The binder covers a patch of helix, strand and loop, bearing both charged and hydrophobic side chains, on the RES domain-containing protein from Alphaproteobacteria.

Target sequence: MRLDPDILADLAVEITPKAYVRVTPIAHATTPLGAGFGVTRFASPTKAFKVIYLGEDLTTSVAETLVRDRFQGKATRKLLDVEAATWGATEITTTAPLTLIDLRTTGLVRLGVSTEAARGKAQGQGRKLSQAVYDQTDADGLVYSSRLTGRTCICVYDRALPGPLTASRVVELTHLAGFVDALKALNVTLIATP

Starting binder, an 81-residue minibinder: DYEVFEYKRPDSVLFIIKYPENNIAVFLKINYKKGKGYVYVYIDDPDKEDSEYDLVYVFENPKGDKELLKIVIEKIEKEYI

Folding the sequences together gives this model.
């Protein structure tokens, strides 16, 4: 995929995340900025780079990581406490701006890329777009809107890590004061297991 | 094929058994204080409107974590796979 370099330059924005949230498996709690390969929306299709994902708030990061599409069209919207406890959250703050390619609003249309790249359930187009941005720019990552909450999300490329990012201690989701309210905002009921 | 994930705690253990080709996830919680194993089944069926997490089995006084895990896998494969 080739992207117009003048449009890419115009879409470049500087963002200083403050108290953005990463939801991560509790098994990775000792590496809150640990990046990995995967088959996520903006992961490298060739494993050429690693990424991490940040949401603007806890609700968004829970939605994008733990909830996703699992309750779409369902009358019963339940999550077991023991499943939630396999995840933790960390707050991410940066001391300097990140340079991000802005896919929000008209960014994808201006690049001539399907809006499914950022919003569709099929993730192949997003991965191709991400690879093209990584190859054609020096950007630290992407900024986009959550398809689930409409709030801001950031994908950070490994070349920007750890960089200016700081992460708080990872806290298990079921121990966070705001977690039940985040689930309520998503119409999800937390079920206590005996 | 399935994958098993283990999450051990002082008073319990959780096994998550995933069957990705069947869109099934099984949650086995063994509560050591109560001496019981609880099995929940999650089925992601796009044609159904309801019922995601069913408590389908309760085991009394399990003899060991690995033994119960084997029993649960066998029951799930027989009844849901």
């Amino acid at each position: 995929m080739r992207l117009d370099p003048d449009i890419l330059a115009d879409l470049a924005v500087e963002i200083t995340p403050k108290a953005y949230v990463r939801v991560t498996p509790i098994a990775h709690a000792t590496t809150p900025l640990g990046a990995g390969f995967g088959v996520t929306r903006f992961a490298s299709p060739t494993k050429a780079f690693k990424v991490i994902y940040l949401g603007e708030d806890l609700t968004t990061s829970v939605a994008e990581t733990l909830v996703r599409d699992r309750f779409q069209g369902k009358a019963t919207r339940k999550l077991l406490d023991v499943e939630a406890a396999t995840w933790g959250a960390t707050e991410i703050t940066t001391t300097a701006p990140l340079t991000l390619i802005d896919l929000r609003t008209t960014g994808l249309v201006r690049l001539g890329v399907s809006t499914e790249a950022a919003r569709g359930k099929a993730q192949g187009q997003g991965r191709k777009l991400s690879q093209a941005v990584y190859d054609q720019t020096d950007a630290d990552g992407l900024v986009y809107s959550s398809r689930l909450t409409g709030r801001t999300c950031i994908c950070v490329y490994d070349r920007a890590l750890p960089g200016p990012l700081t992460a708080s201690r990872v806290v298990e989701l079921t121990h966070l004061a705001g977690f039940v309210d985040a689930l309520k905002a998503l119409n999800v009921t937390l079920i206590a297991t005996p | 094929d399935y994958e098993v994930f283990e999450y051990k705690r002082p008073d319990s253990v959780l096994f998550i058994i995933k069957y990705p080709e069947n869109n099934i996830a099984v949650f086995l919680k063994i509560n050591y204080k109560k001496g019981k194993g609880y099995v929940y089944v999650y089925i992601d069926d796009p044609d159904k409107e309801d019922s995601e997490y069913d408590l389908v089995y309760v085991f009394e006084n399990p003899k060991g974590d690995k033994e119960l895990l084997k029993i649960v896998i066998e029951k799930i494969e027989k009844e849901y796979i």

All structures and binding effects here are computed and would need experiments to confirm them. Each mutant is built on, and compared with, the best design so far, called the incumbent.

The first mutant, Y7V/R9Q/L14A/D45Y, alters binder residues that rest on target T86, form a salt bridge with E172, pack against V82 and hydrogen-bond to K74, respectively. Versus the starting design, it is probably a much weaker binder. Most contacts persist, but Q9 only grazes target E172 and loses arginine's hydrogen bond to the A85 backbone. The missing charge and the smaller side chains at 7 and 14 may all contribute.

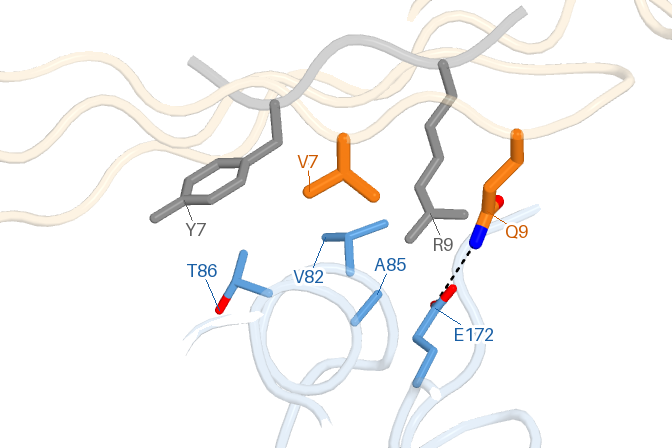
Y7V and R9Q near target V82, A85, T86 and E172, with old side chains gray, new ones orange and target residues blue. Each close-up shows one of several predicted models, with close polar atoms joined by dashes; only those that persist from model to model count as bonds in the text.

In L14N/N31V/E49W/Y53R, the original residues meet target V82, P194, the A75 backbone and, for Y53, R70, E83 and K78 to L80. The replacements are predicted to make the binder hold far less tightly. No reliable complex emerges; one suspect is arginine at 53, which would bring positive charge near target R70 and K78.

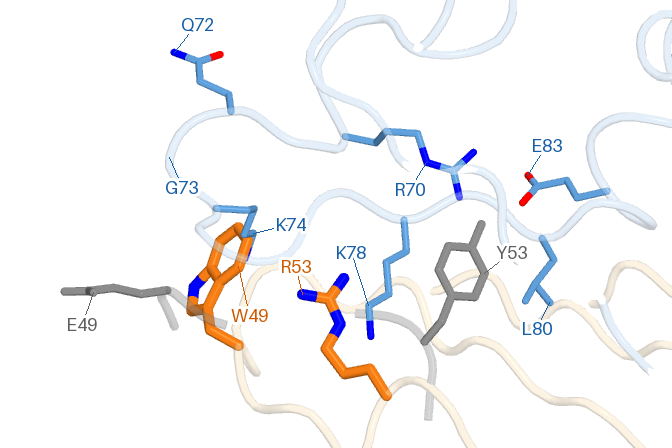
E49W and Y53R, overlaid on the incumbent's pose, near target R70, K74, K78 and E83.

F27L/K29Y/E52D/K70E changes two strand residues: F27, which lies against target L80 and E83, and K29, which touches V82 and hydrogen-bonds to T193 and P194. Binder E52 brushes target T76, while binder K70 has no lasting contact. The interface is likely better than the incumbent's, and all four replacements are carried forward. L27 retains target E83, Y29 packs on V82 and T193, and D52 gains a salt bridge with K78. That charge pair and the aromatic packing plausibly outweigh the lost hydrogen bonds, though no replacement is tested alone.

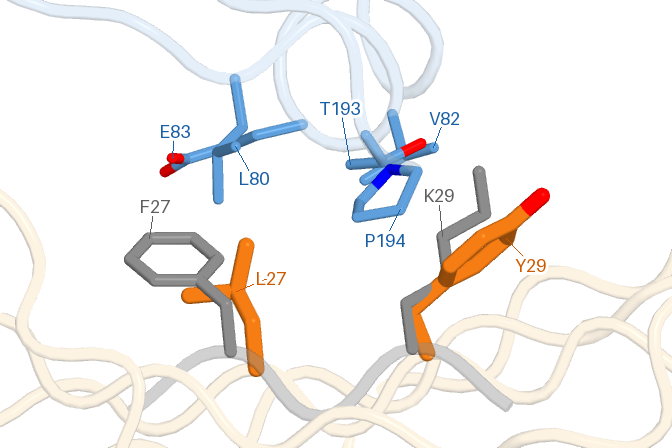
K29Y and F27L near target L80, V82, E83, T193 and P194.

L14I/L27R/E49K/D52S acts on the contacts with target V82, E83, the A75 and T76 backbone, and K78. Swapped into the incumbent, it is predicted to impair binding severely. The model finds no dependable pose. Removing two acids and adding two bases may suit this lysine- and arginine-rich stretch of target poorly.

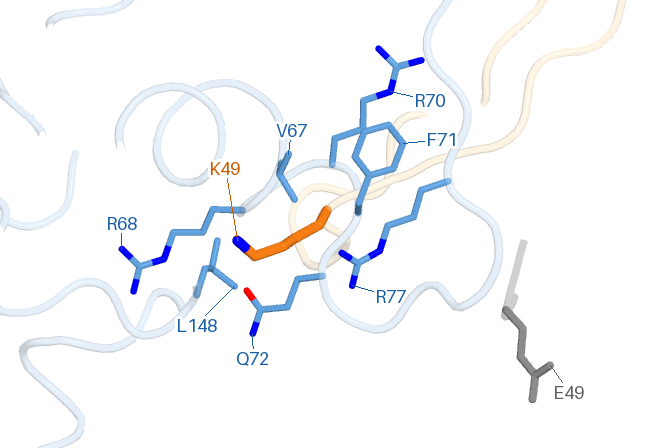
E49K, overlaid on the incumbent's pose, near target R68, R70, F71 and R77.

K34N/E49L replaces a lysine that packs on and hydrogen-bonds to target P194, and the glutamate whose backbone pairs with A75 and T76. This mutant is probably weaker than the incumbent. N34 has no stable contact, L49 bonds only to target A75, and binder S51 loses its backbone bonds to T76 and K78. Both edges of the interface appear to loosen.

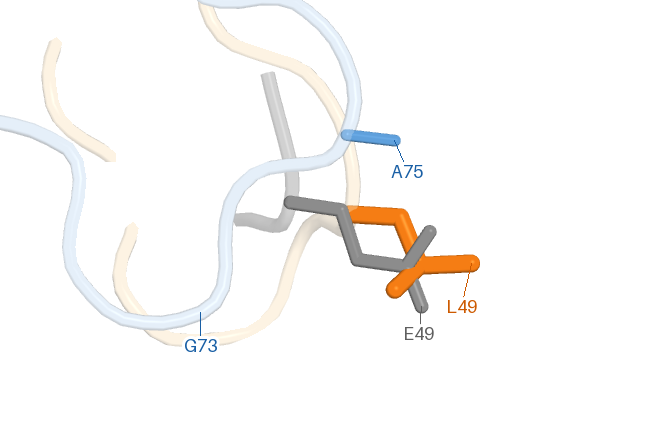
E49L near target G73 and A75.

In L14Y/Y29L/S51Y/Y53V, L14 and Y29 share target V82, S51 lies against F71 and K74, and Y53 bonds to R70, E83 and the L80 backbone. The mutant is expected to stick much less tightly. It cannot be placed with confidence; valine cannot supply tyrosine's side-chain hydrogen bonds, and a ring may crowd position 51.

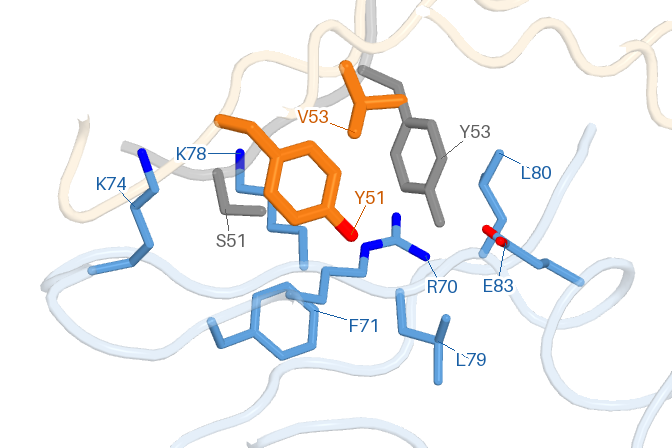
S51Y and Y53V, overlaid on the incumbent's pose, near target R70, F71, L80 and E83.

Y7F/R9V/L27I/E49D alters the binder's contacts with target I26 and T86, E172, E83, and the A75 and T76 backbone. The resulting interface is likely far worse than the incumbent's. No convincing pose is found. Three replacements are chemically mild, which casts suspicion on the lost charge at 9 without isolating it.

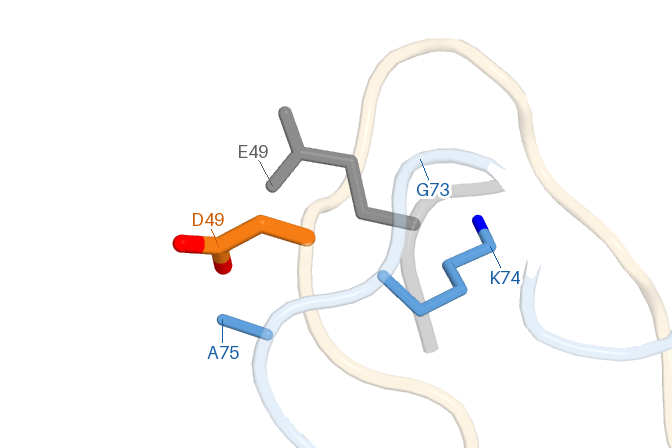
E49D near target G73, K74 and A75.

K48L/S51L changes two loop residues: K48 bonds through its backbone to target K74, and S51 touches F71 and K74 while pairing with the T76 and K78 backbone. In the model, the change greatly weakens binding. L48 keeps its bond, but L51 retains only target K74, and neighbouring binder residues lose bonds to T76 and L80. Leucine may be too bulky at 51 for the two backbones to meet.

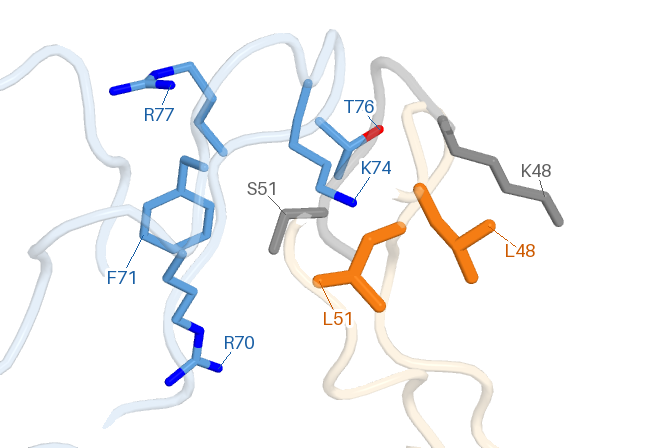
S51L and K48L near target R70, F71, K74, T76 and R77.

R9H/E49Y replaces the salt-bridge partner of target E172 and the glutamate paired with A75 and T76. It is probably a far weaker binder than the incumbent. The pose is uncertain, but histidine, shorter and mostly neutral, would be a poor substitute in a salt bridge.

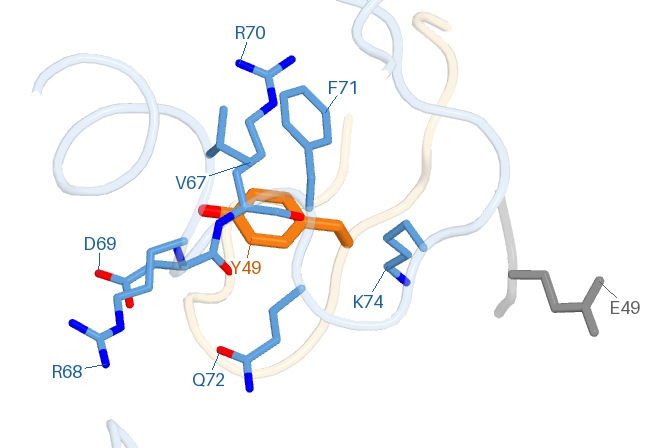
E49Y, overlaid on the incumbent's pose, near target R68, R70, F71 and K74.

L14E/Y42L/E49P/D50N involves residues touching target V82, R70, the A75 and T76 backbone, and T76, respectively. Together the replacements are predicted to loosen the binder's grip greatly. No trustworthy complex results. Glutamate would put charge against hydrophobic target V82, and proline, lacking an amide hydrogen, could disrupt the loop's backbone pairing.

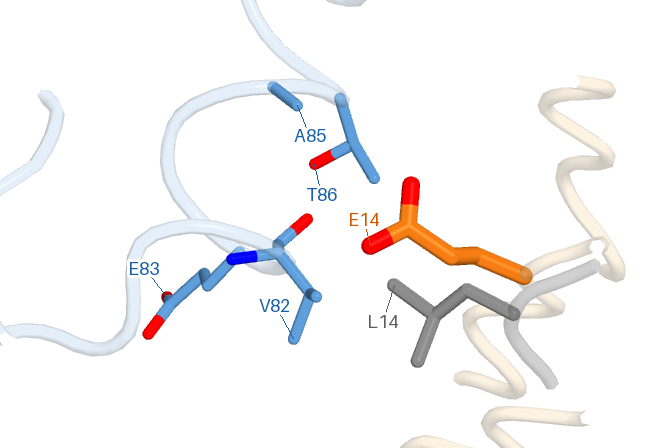
L14E near target V82, E83, A85 and T86.

E49T/D50T removes adjacent acids, the first paired with the target backbone and the second hydrogen-bonded to T76. The interface is likely much poorer than the incumbent's. T49 keeps only target A75, T50 scarcely reaches K74 and T76, and binder S51 leaves F71. Branched, neutral threonines may both distort the loop and weaken its attraction to the basic patch.

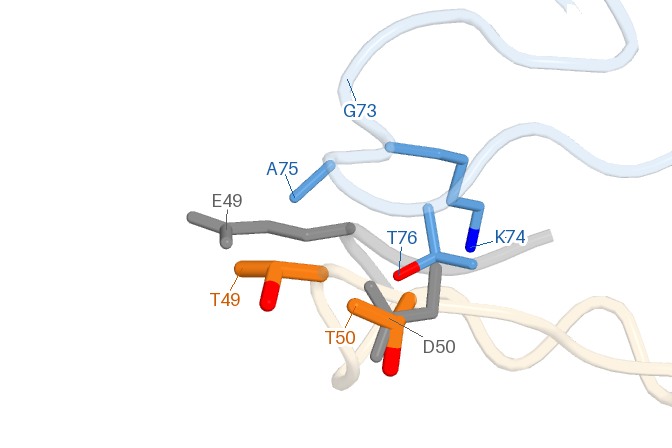
E49T and D50T near target G73, K74, A75 and T76.

I16A/L27A shortens two strand residues, I16 just reaching target E83 and T86, and L27 packing on E83. Introduced into the incumbent, the pair is expected to impair binding heavily. No pose is well supported. Their modest contacts hardly explain this, although hydrophobic bulk here may support the binder's sheet or exclude water.

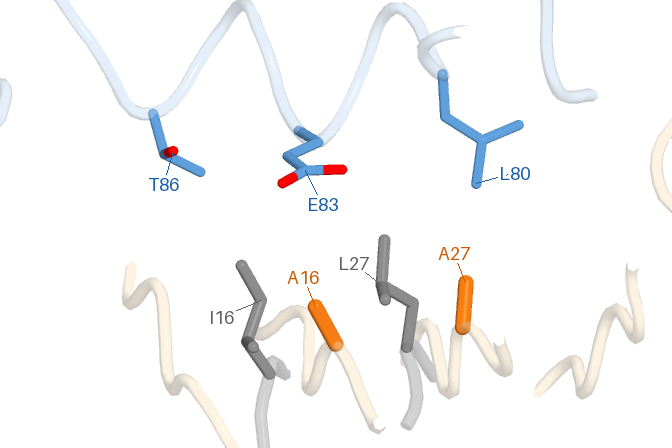
L27A and I16A near target L80, E83 and T86.

Y2K/R9K changes a tyrosine without persistent target contact and the arginine paired with target E172. This mutant is probably a stronger binder and becomes the incumbent. K9 preserves the salt bridge, unlike the glutamine tried earlier, and K2 remains free of the target. Positive charge seems to matter at 9, but the unchanged contacts do not explain the gain.

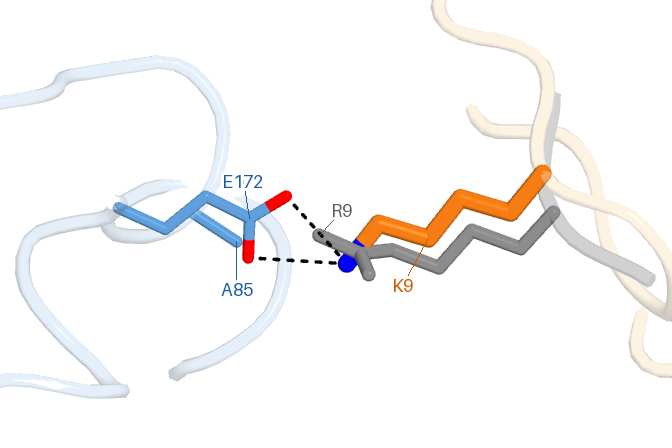
R9K near target A85 and E172.

In I16S/Y29M/Y40E/E49A, I16 skims target E83 and T86, Y29 covers V82 and T193, Y40 covers L80, and E49 pairs with the target backbone. The mutant is predicted to adhere far less tightly. Its placement is unresolved; losing two rings and setting a charge beside target L80 would plausibly spoil the hydrophobic packing.

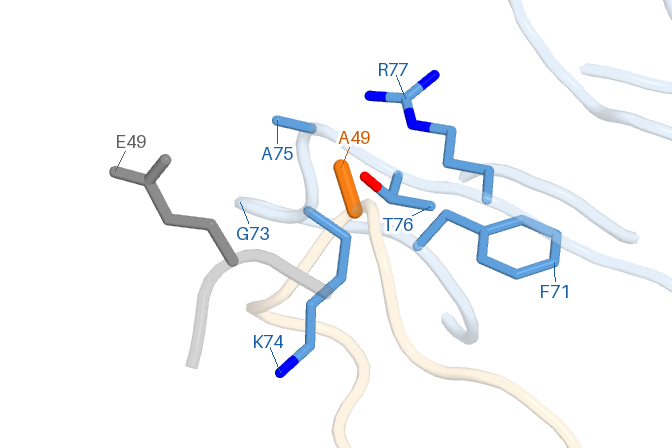
E49A, overlaid on the incumbent's pose, near target F71, K74, A75 and T76.

Y7I/D45Q/K48R/D50Y alters the ring on target I26 and T86, two residues whose backbones bond to K74, and the aspartate bonded to T76. The interface is likely far inferior to the incumbent's. No credible pose appears, perhaps because the loop sheds two acids while position 7 loses its broad packing face.

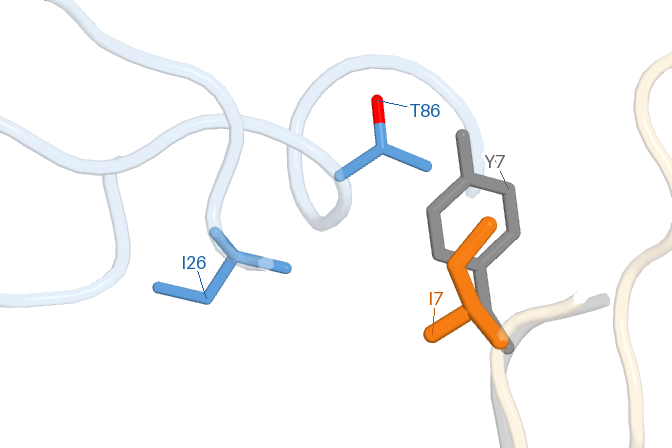
Y7I near target I26 and T86.

I17V/A25D/P62F/V72A changes four binder residues, none in regular contact with the target. Swapped into the incumbent, it is predicted to boost binding, and all four are kept. The contacts offer no explanation: D25 sits near the like-charged target E83, and binder K34 loses its hydrogen bond to P194. An effect on the binder's own fold is possible.

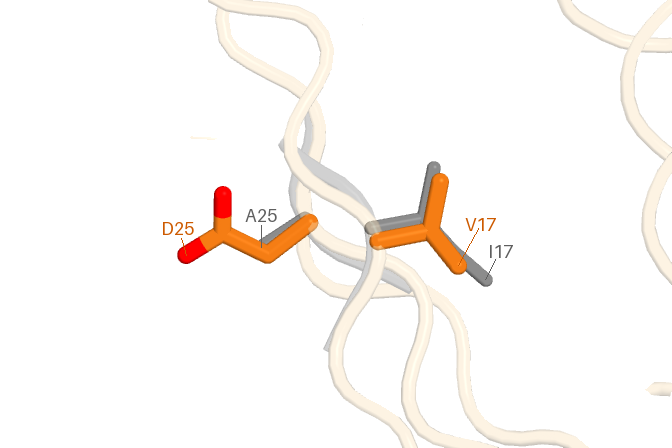
A25D and I17V, with no target residue close enough to be drawn.

L27N/K34R replaces the residues packing on target E83 and P194. Versus the incumbent, it is probably much weaker. R34 still meets target P194, but N27 shifts to L80, and the binder loop loses backbone bonds to T76 and K78. A polar residue at 27 may unsettle the neighbouring packing, though arginine's share is unknown.

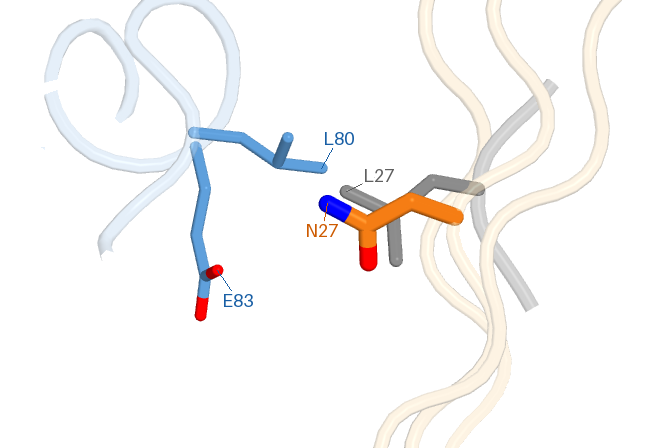
L27N near target L80 and E83.

The best design overall combines F27L/K29Y/E52D/K70E, Y2K/R9K and I17V/A25D/P62F/V72A. It has a confidently modelled interface and is predicted to bind far better than the start.

Final sequence: DKEVFEYKKPDSVLFIVKYPENNIDVLLYINYKKGKGYVYVYIDDPDKEDSDYDLVYVFENFKGDKELLEIAIEKIEKEYI

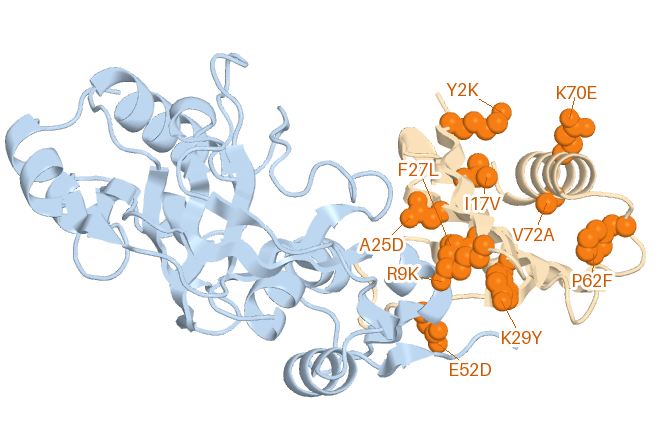
The whole final complex, with the target pale blue, the binder pale orange and side chains that differ from the start as orange spheres.

The predictions favor a binder whose loop, residues 45 to 53, follows target K74 to L80 through backbone hydrogen bonds. Within that loop they favor acids at 49, 50 and 52, the last paired with target K78, a small serine at 51, and a tyrosine at 53 reaching target R70 and E83. On the sheet they favor lysine or arginine at 9 opposite target E172, leucines at 14 and 27, and tyrosines at 7, 29, 40 and 42 against target T86, V82, L80 and R70, respectively, with K34 and Y38 on P194. They disfavor removing the loop's acids, enlarging position 51, neutralizing position 9, and making the sheet's packing residues small or polar. Because every mutant carries several replacements, these preferences remain inferences from combinations.